Editing a minibinder against an archaeal JAB domain protein

The starting design is a 64-residue minibinder, and its target is a JAB domain-containing protein from Archaea, possibly just one domain of it.

Target sequence: MSFRFKKELLEALCDACRQVYPNEFLALLGVKKDKGLVEEFVAVPAEFGRNFSSYRLDLLPIDSSIVGSIHSHPSASANPSIQDLKVFARGKVNLIIAFPFDLKTIKAFDNHGKELEIVME

Starting binder: MPPFTPKQKEFMIQQALILYKFAAERKNEKLAEFIIDGMQRYAGLSKEEVEKKFKELEEVIKKQ

The two are predicted to dock like this:
Amino acid sequence: MSFRFKKELLEALCDACRQVYPNEFLALLGVKKDKGLVEEFVAVPAEFGRNFSSYRLDLLPIDSSIVGSIHSHPSASANPSIQDLKVFARGKVNLIIAFPFDLKTIKAFDNHGKELEIVME
Amino acid sequence: MPPFTPKQKEFMIQQALILYKFAAERKNEKLAEFIIDGMQRYAGLSKEEVEKKFKELEEVIKKQ
Repeated sequence: MSFRFKKELLEALCDACRQVYPNEFLALLGVKKDKGLVEEFVAVPAEFGRNFSSYRLDLLPIDSSIVGSIHSHPSASANPSIQDLKVFARGKVNLIIAFPFDLKTIKAFDNHGKELEIVME
Repeated sequence: MPPFTPKQKEFMIQQALILYKFAAERKNEKLAEFIIDGMQRYAGLSKEEVEKKFKELEEVIKKQ
């Protein structure tokens, strides 16, 4: 399954990352009528990201509007850590936005941690 | 059935209001729209309830 991203959404996510820096930004990603177009987010506390397994993130498919996650790295590297890969297994598409939080610093990954091309609309 | 408890949902609302405060201070209307939409979807609040909470936050900020 491939996802496209509303450009304004990605720009807003980058803005959010910059606003909370040096703290980590974490959010869930959502779709509306077009199930292949990511166009919404909901911010969640970073502690939820560390404990997503305890919060039944396997219920995401019950609400078909949530398809994945985004979190920030305070470094310039958007490469996932081992712990990031565990979180990614719960989503269909996962973004890392790295410092300095521009569109160029975003990497996308599937639920297996394989890097995906980012397609903007 | 949401994946979050009422207490966790309350923390999500607090996080969204904090992020909204920063967006409002910087006049970042696009970010503010995304925050409001997310609150309606996952906090279970009506649009009126979300707007009321954000307006109350803005009044607290102005008094500081």

The binder lays two helices across the target. From the first, L19 rests against target A16, F25 and F41, while F11 and Q15 meet target P45. From the second, L31 and F34 also surround target F41, Y42 lies on target V42 and I66, and R41 forms a salt bridge with target E40. Ahead of the first helix, binder F4 reaches target L28 and F48.

All structures here are predictions, and every change in binding is a computer model's judgment of them, not a measurement. Each candidate is built from and compared with the working design, the best one so far.

Problem: What does M12A/F34W do? Binder M12 grazes target residues 42 to 45, and binder F34 sits against target E8, L9, A12 and F41.

Solution: The candidate ranks far worse, and the model cannot place it reliably. Tryptophan may be too large for the space, or alanine may leave a gap, but the two effects cannot be separated.

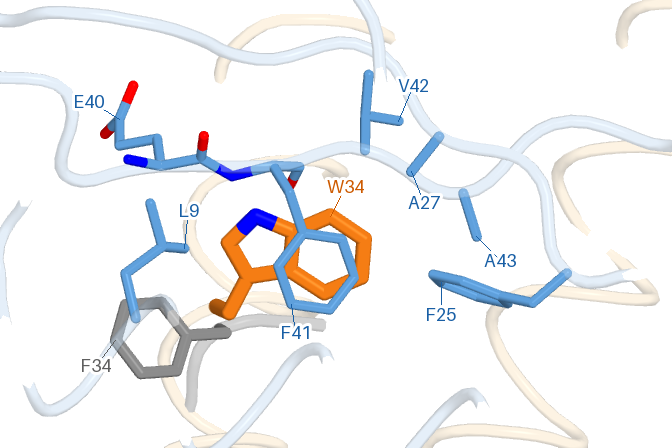
F34W overlaid on the earlier pose near target L9 and F41, with the old side chain gray, the new one orange and target residues blue. These views use one predicted model apiece and draw its polar contacts as dashes; some don't hold up in repeat predictions, and the text doesn't count them.

Problem: How does R41V fare? In the binder's second helix, R41 pairs with target E40 and hydrogen bonds to target S65.

Solution: Predicted binding is much weaker, with no dependable pose. Valine is short and uncharged, so it probably forfeits both polar links.

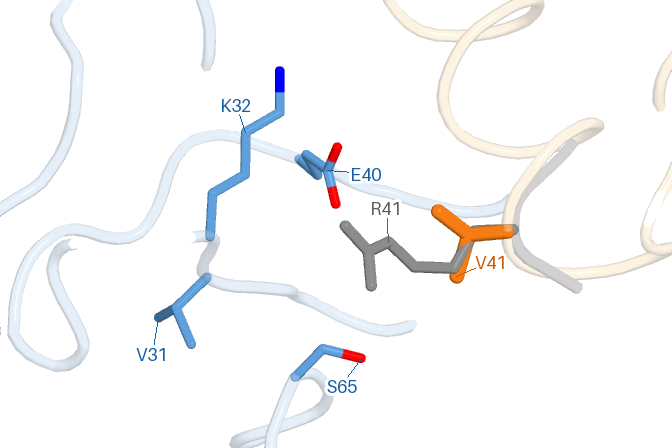
R41V overlaid on the earlier pose, with target E40 and S65.

Problem: What happens with N28H? Binder N28, in the loop between the helices, hydrogen bonds to target D15.

Solution: This candidate is inferior by the score, and its placement is uncertain. Histidine can donate a hydrogen bond too, but its ring may not fit the geometry that suits asparagine.

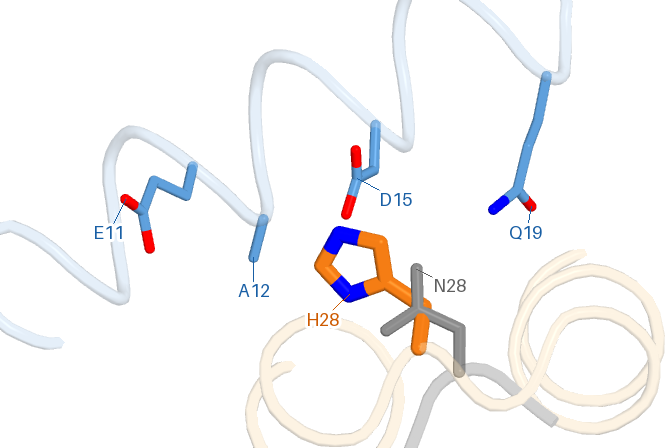
N28H overlaid on the earlier pose, near target D15 and Q19.

Problem: What follows from R26N? Binder R26, late in the first helix, leans on target Q19.

Solution: Predicted binding is essentially unchanged, and the working design stays. Asparagine only brushes target Q19, which suggests that this contact contributes little.

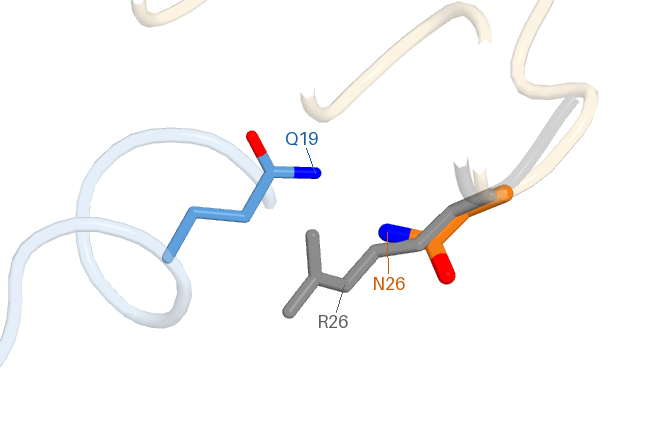
R26N beside target Q19.

Problem: What is the effect of D37N? Binder D37, in the second helix, has no lasting contact with the target.

Solution: The edit is expected to enhance affinity, and it joins the working design. N37 makes no steady contact either, though binder L31 now touches target D15. Removing a negative charge near target E40 may ease repulsion.

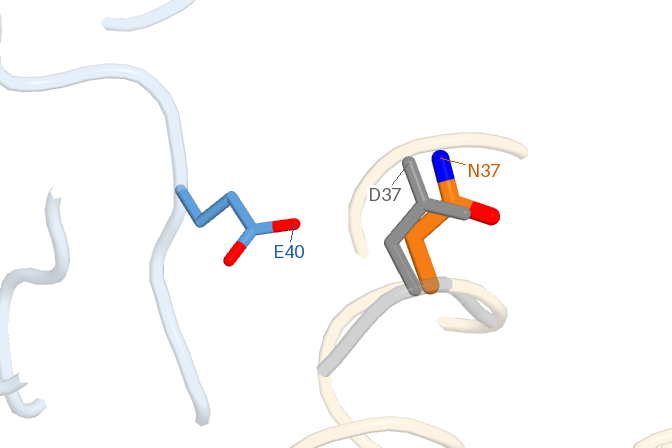
D37N with target E40.

Problem: How does Q8R compare? Binder Q8, in the first helix, lies against target F48.

Solution: It ranks worse. Arginine touches the same target ring, so the contacts do not explain the decline.

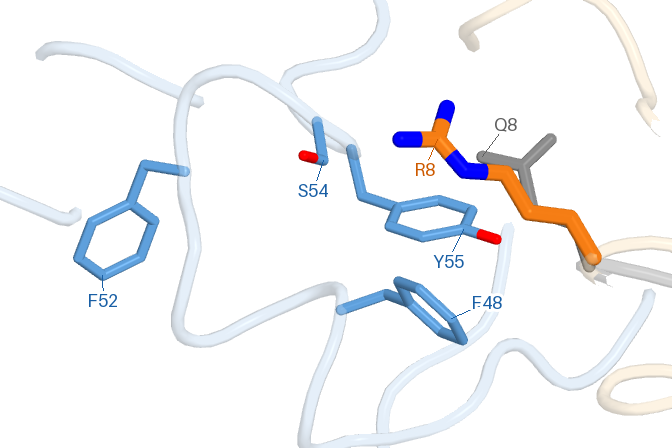
Q8R near target F48 and Y55.

Problem: What comes of K30Y/I35L? Binder K30 forms a salt bridge with target E8, and binder I35 just reaches target F41.

Solution: Predicted binding is sharply reduced. Y30 rests on target E8 without a charge to pair with it, and L35 settles against target F41. The lost salt bridge is a plausible cause, though the leucine could also be responsible.

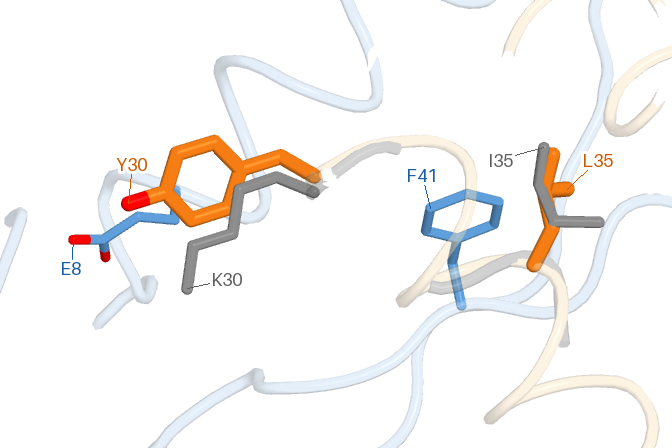
K30Y/I35L with target E8 and F41.

Problem: What does R41P do? In the working design, binder R41 bridges to target E40, touches target K32 and hydrogen bonds to the backbone of target V31.

Solution: By the score it is greatly inferior, and no convincing pose emerges. Like valine, proline cannot supply these polar interactions, and it may also distort the helix.

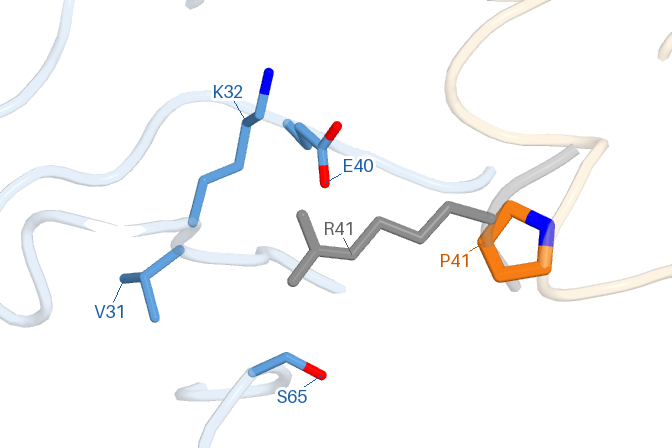
R41P overlaid on the earlier pose, with target V31, K32 and E40.

Problem: How does M12I/F22A fare? Binder M12 skims target residues 42 to 45, while binder F22 lies against target Q19.

Solution: Predicted binding is stronger, and both edits are carried forward. I12 nestles against target V42, and A22 still touches target Q19. Binder F4 gains contacts with target L28 and I66, and binder Q15 with target A43. Branched isoleucine may fit this nonpolar surface more snugly than flexible methionine, but the credit belongs to the pair.

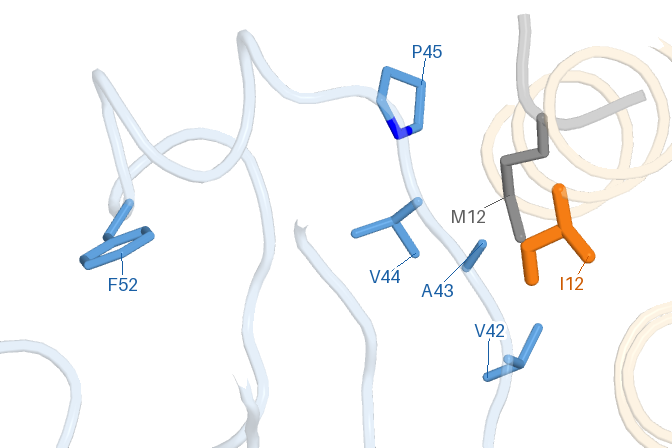
M12I beside target V42, A43, V44 and P45.

Problem: What happens with L31F? Binder L31 sits among target A12, D15, A16 and F41.

Solution: The candidate ranks much worse. F31 keeps these neighbours except target D15. Elsewhere, despite new hydrogen bonds, binder L19 loses target F25 and binder F4 loses target L60 and I66. The larger ring may be changing how the whole binder sits.

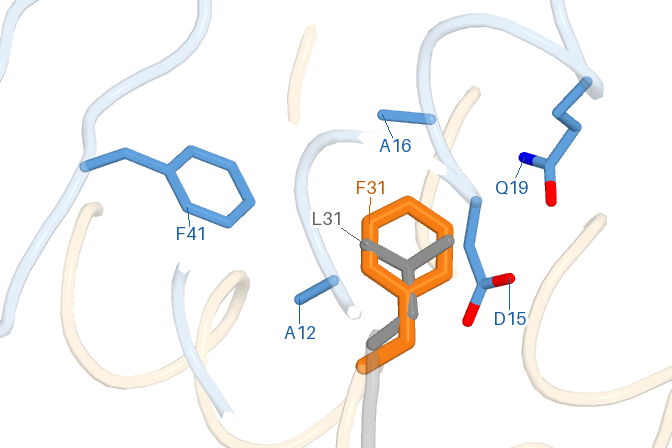
L31F among target A12, D15, A16 and F41.

Problem: What is the effect of A16L? Binder A16, in the first helix, makes no consistent target contact.

Solution: The edit is expected to reduce affinity greatly. L16 reaches target A43, but binder I12 moves from target V42 to P45, and binder F4 leaves target L28 and I66. The added bulk probably acts as a wedge.

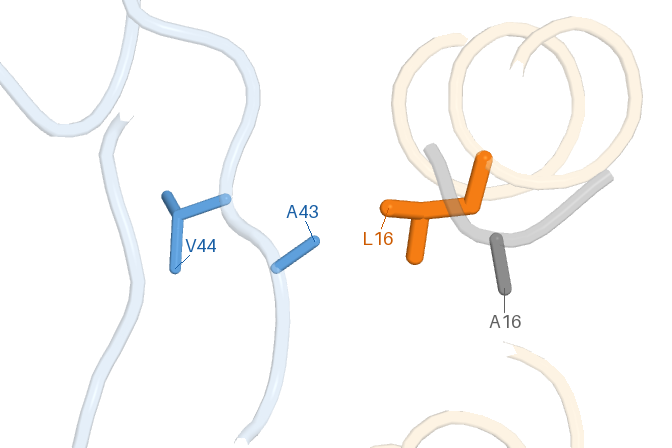
A16L near target A43 and V44.

Problem: How does Y42S compare? Binder Y42 covers target V42 and I66 and hydrogen bonds to target E40 and S65.

Solution: Predicted binding is weaker. Serine hardly reaches target V42, and the binder shifts. Both residues carry a hydroxyl, but tyrosine's ring seems needed to cover the nonpolar surface and deliver that hydroxyl to its partners.

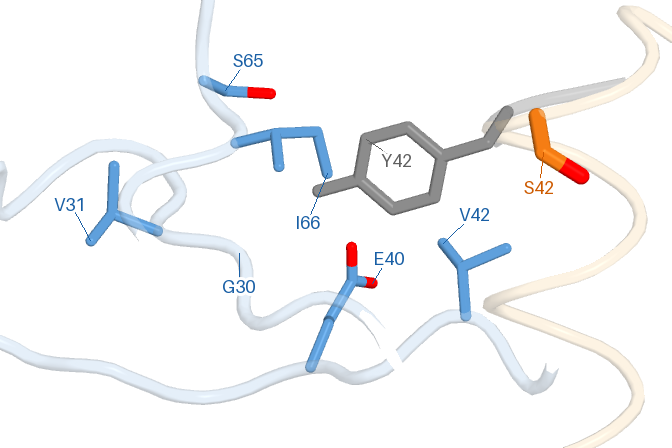
Y42S with target E40, V42, S65 and I66.

Problem: What comes of I35W? Binder I35 now rests against target F41.

Solution: It ranks far below the working design, and the model finds no trustworthy pose. There is probably too little room for tryptophan beside target F41.

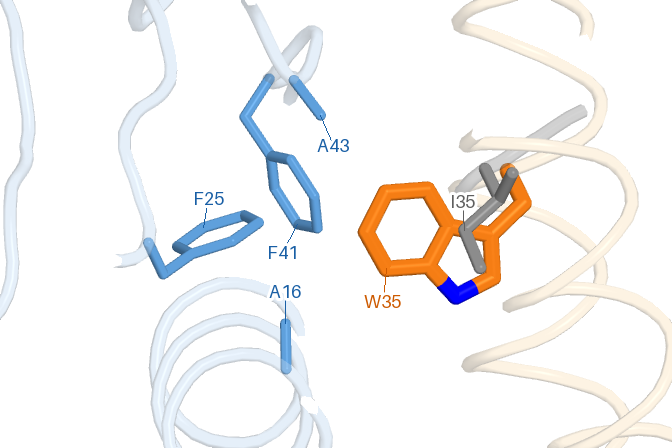
I35W near target A16, F25, F41 and A43.

Problem: What does L19Y do? Binder L19 touches target F25, and its backbone hydrogen bonds to target Q19.

Solution: The two designs rank about level, so leucine stays. Tyrosine keeps both interactions and adds target V20 and A43, while binder L31 loses target F41. The ring appears to be accommodated, with gains and losses perhaps cancelling.

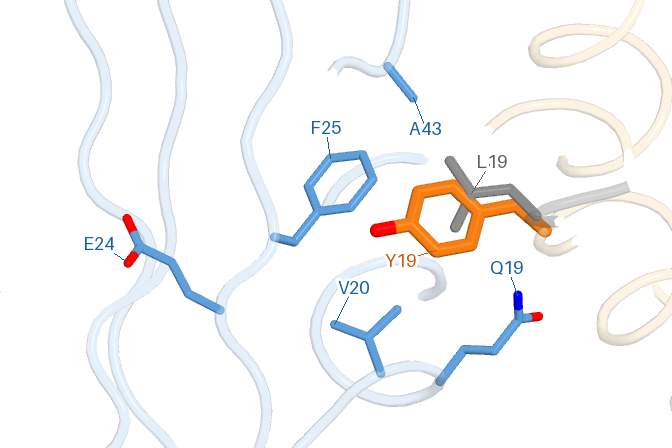
L19Y with target Q19, V20, F25 and A43.

Problem: How does F4Y/R41K fare? Binder F4 touches target L28, L60 and I66. Binder R41 pairs with target E40 and lies close to the positive charge of target K32.

Solution: Predicted binding is reduced. K41 preserves the salt bridge and hydrogen bonds to the backbone of target V31, while Y4 trades its three neighbours for target P61. That points toward position 4, though this candidate alone cannot settle the matter.

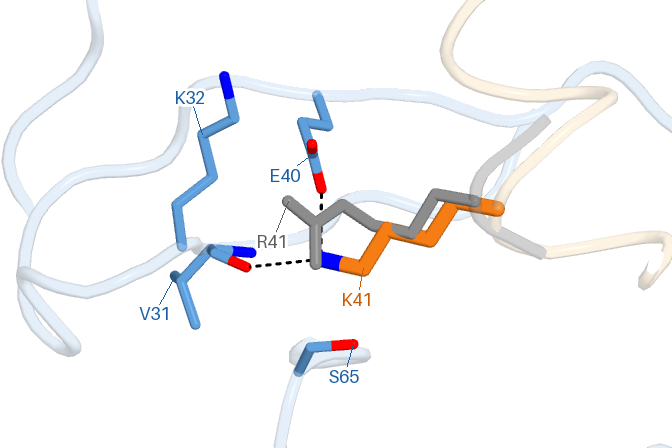
R41K with target V31, K32 and E40.

Problem: What about F4Y alone? The edit adds a hydroxyl to the binder ring that meets target L28, L60 and I66.

Solution: It is inferior by the score. Y4 again moves to target P61, perhaps because the hydroxyl is poorly suited to the greasy patch. This edit could therefore explain the previous decline, leaving the effect of R41K unresolved.

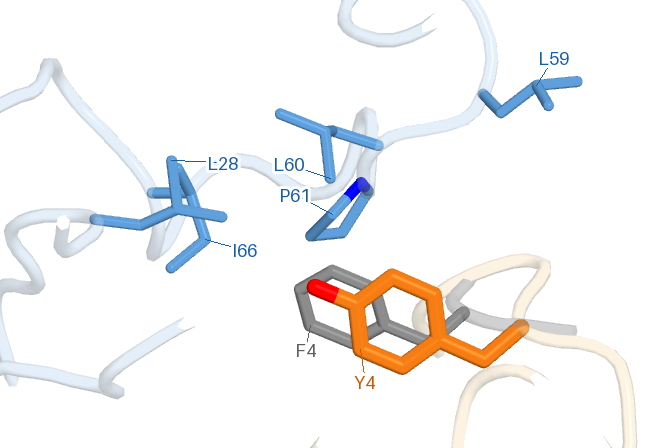
F4Y near target L28, L60, P61 and I66.

Problem: What follows from F4L/F11H? Binder F4 sits on that same patch, and binder F11 lies against target P45 and F48.

Solution: The pair ranks worse. L4 touches target L60 and P61, while H11 exchanges its packing for a hydrogen bond to target Y55. Binder I12 and Q15 also lose contacts along target residues 42 to 44. Reduced nonpolar coverage is a likely reason, and either edit could contribute.

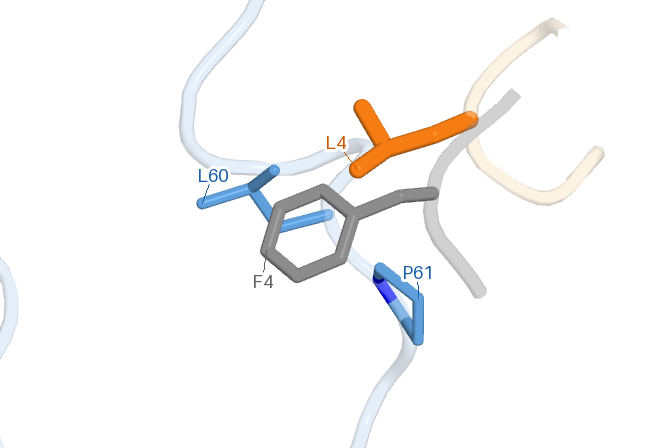
F4L near target L60 and P61, with the old binder overlaid on the new pose.

Problem: What happens with G38D? Binder G38, in the second helix, makes only glancing contact with target F41 and V42.

Solution: Predicted binding is weaker. Aspartate meets target V42 and hydrogen bonds to the backbone of target A43. That bond may not repay the cost of burying a charge against a mostly nonpolar surface.

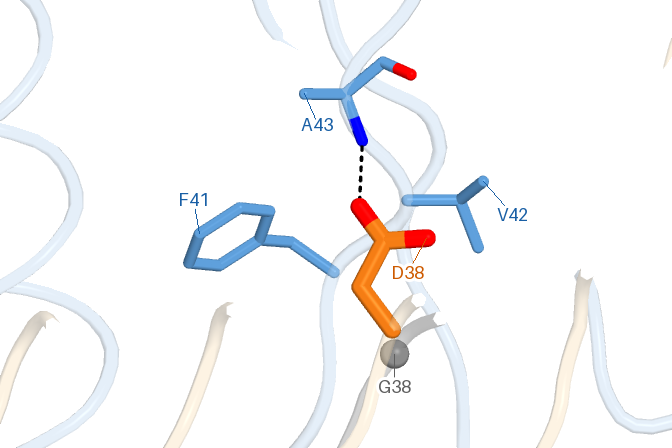
G38D with target F41, V42 and A43.

Problem: How does G38A compare? It adds a methyl group to the same binder glycine, next to target F41 and V42.

Solution: Predicted binding is improved, and the edit is kept. A38 presses on target V42, and binder L19 gains target A16 and F41. As with aspartate, binder N37 gains a hydrogen bond to target E40 while binder F4 and I35 lose contacts, so those changes do not distinguish the outcomes. Alanine probably fills a small gap without burying a charge, and it favors a helix more than glycine does.

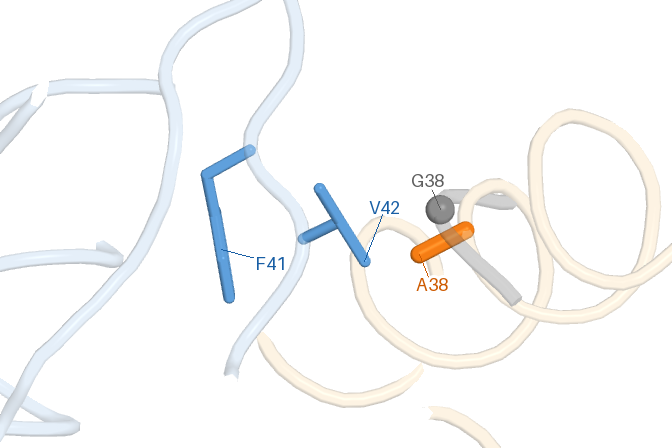
G38A beside target F41 and V42.

The best design overall carries M12I/F22A/D37N/G38A. It ranks far better than the start, and its interface is predicted with confidence.

Final binder: MPPFTPKQKEFIIQQALILYKAAAERKNEKLAEFIINAMQRYAGLSKEEVEKKFKELEEVIKKQ

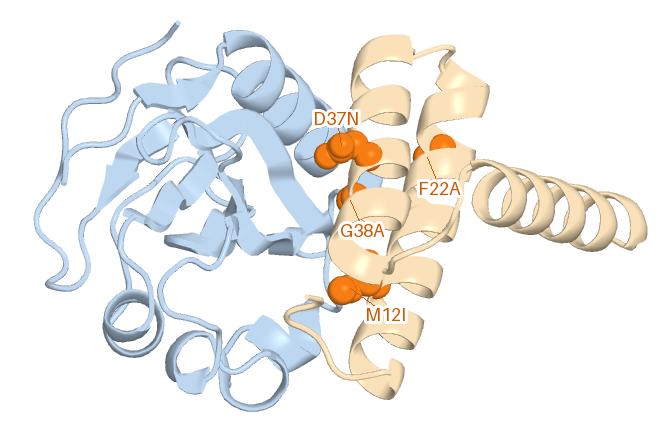
The final complex, with the target pale blue, the binder pale orange and side chains that differ from the start as orange spheres.

The predictions favor closely fitted nonpolar side chains around target F41 and V42. Binder L19, L31 and F34 gather around the first, while I12, A38 and Y42 cover the second. Position 19 tolerates tyrosine, but extra bulk at binder positions 16, 31 and 35 is best avoided, as is aspartate at 38. Farther along, phenylalanine is preferred to tyrosine at binder position 4, near target L28, and the best design retains F11 against target P45 and F48.

On the polar side, the predictions center on target E40 and S65. They favor a long, positive side chain at binder position 41 over valine or proline, tyrosine over serine at 42, and neutral asparagine over aspartate at 37. At the other end of the interface, binder N28 is worth keeping for its hydrogen bond to target D15, whereas the contact from binder R26 to target Q19 appears to matter little.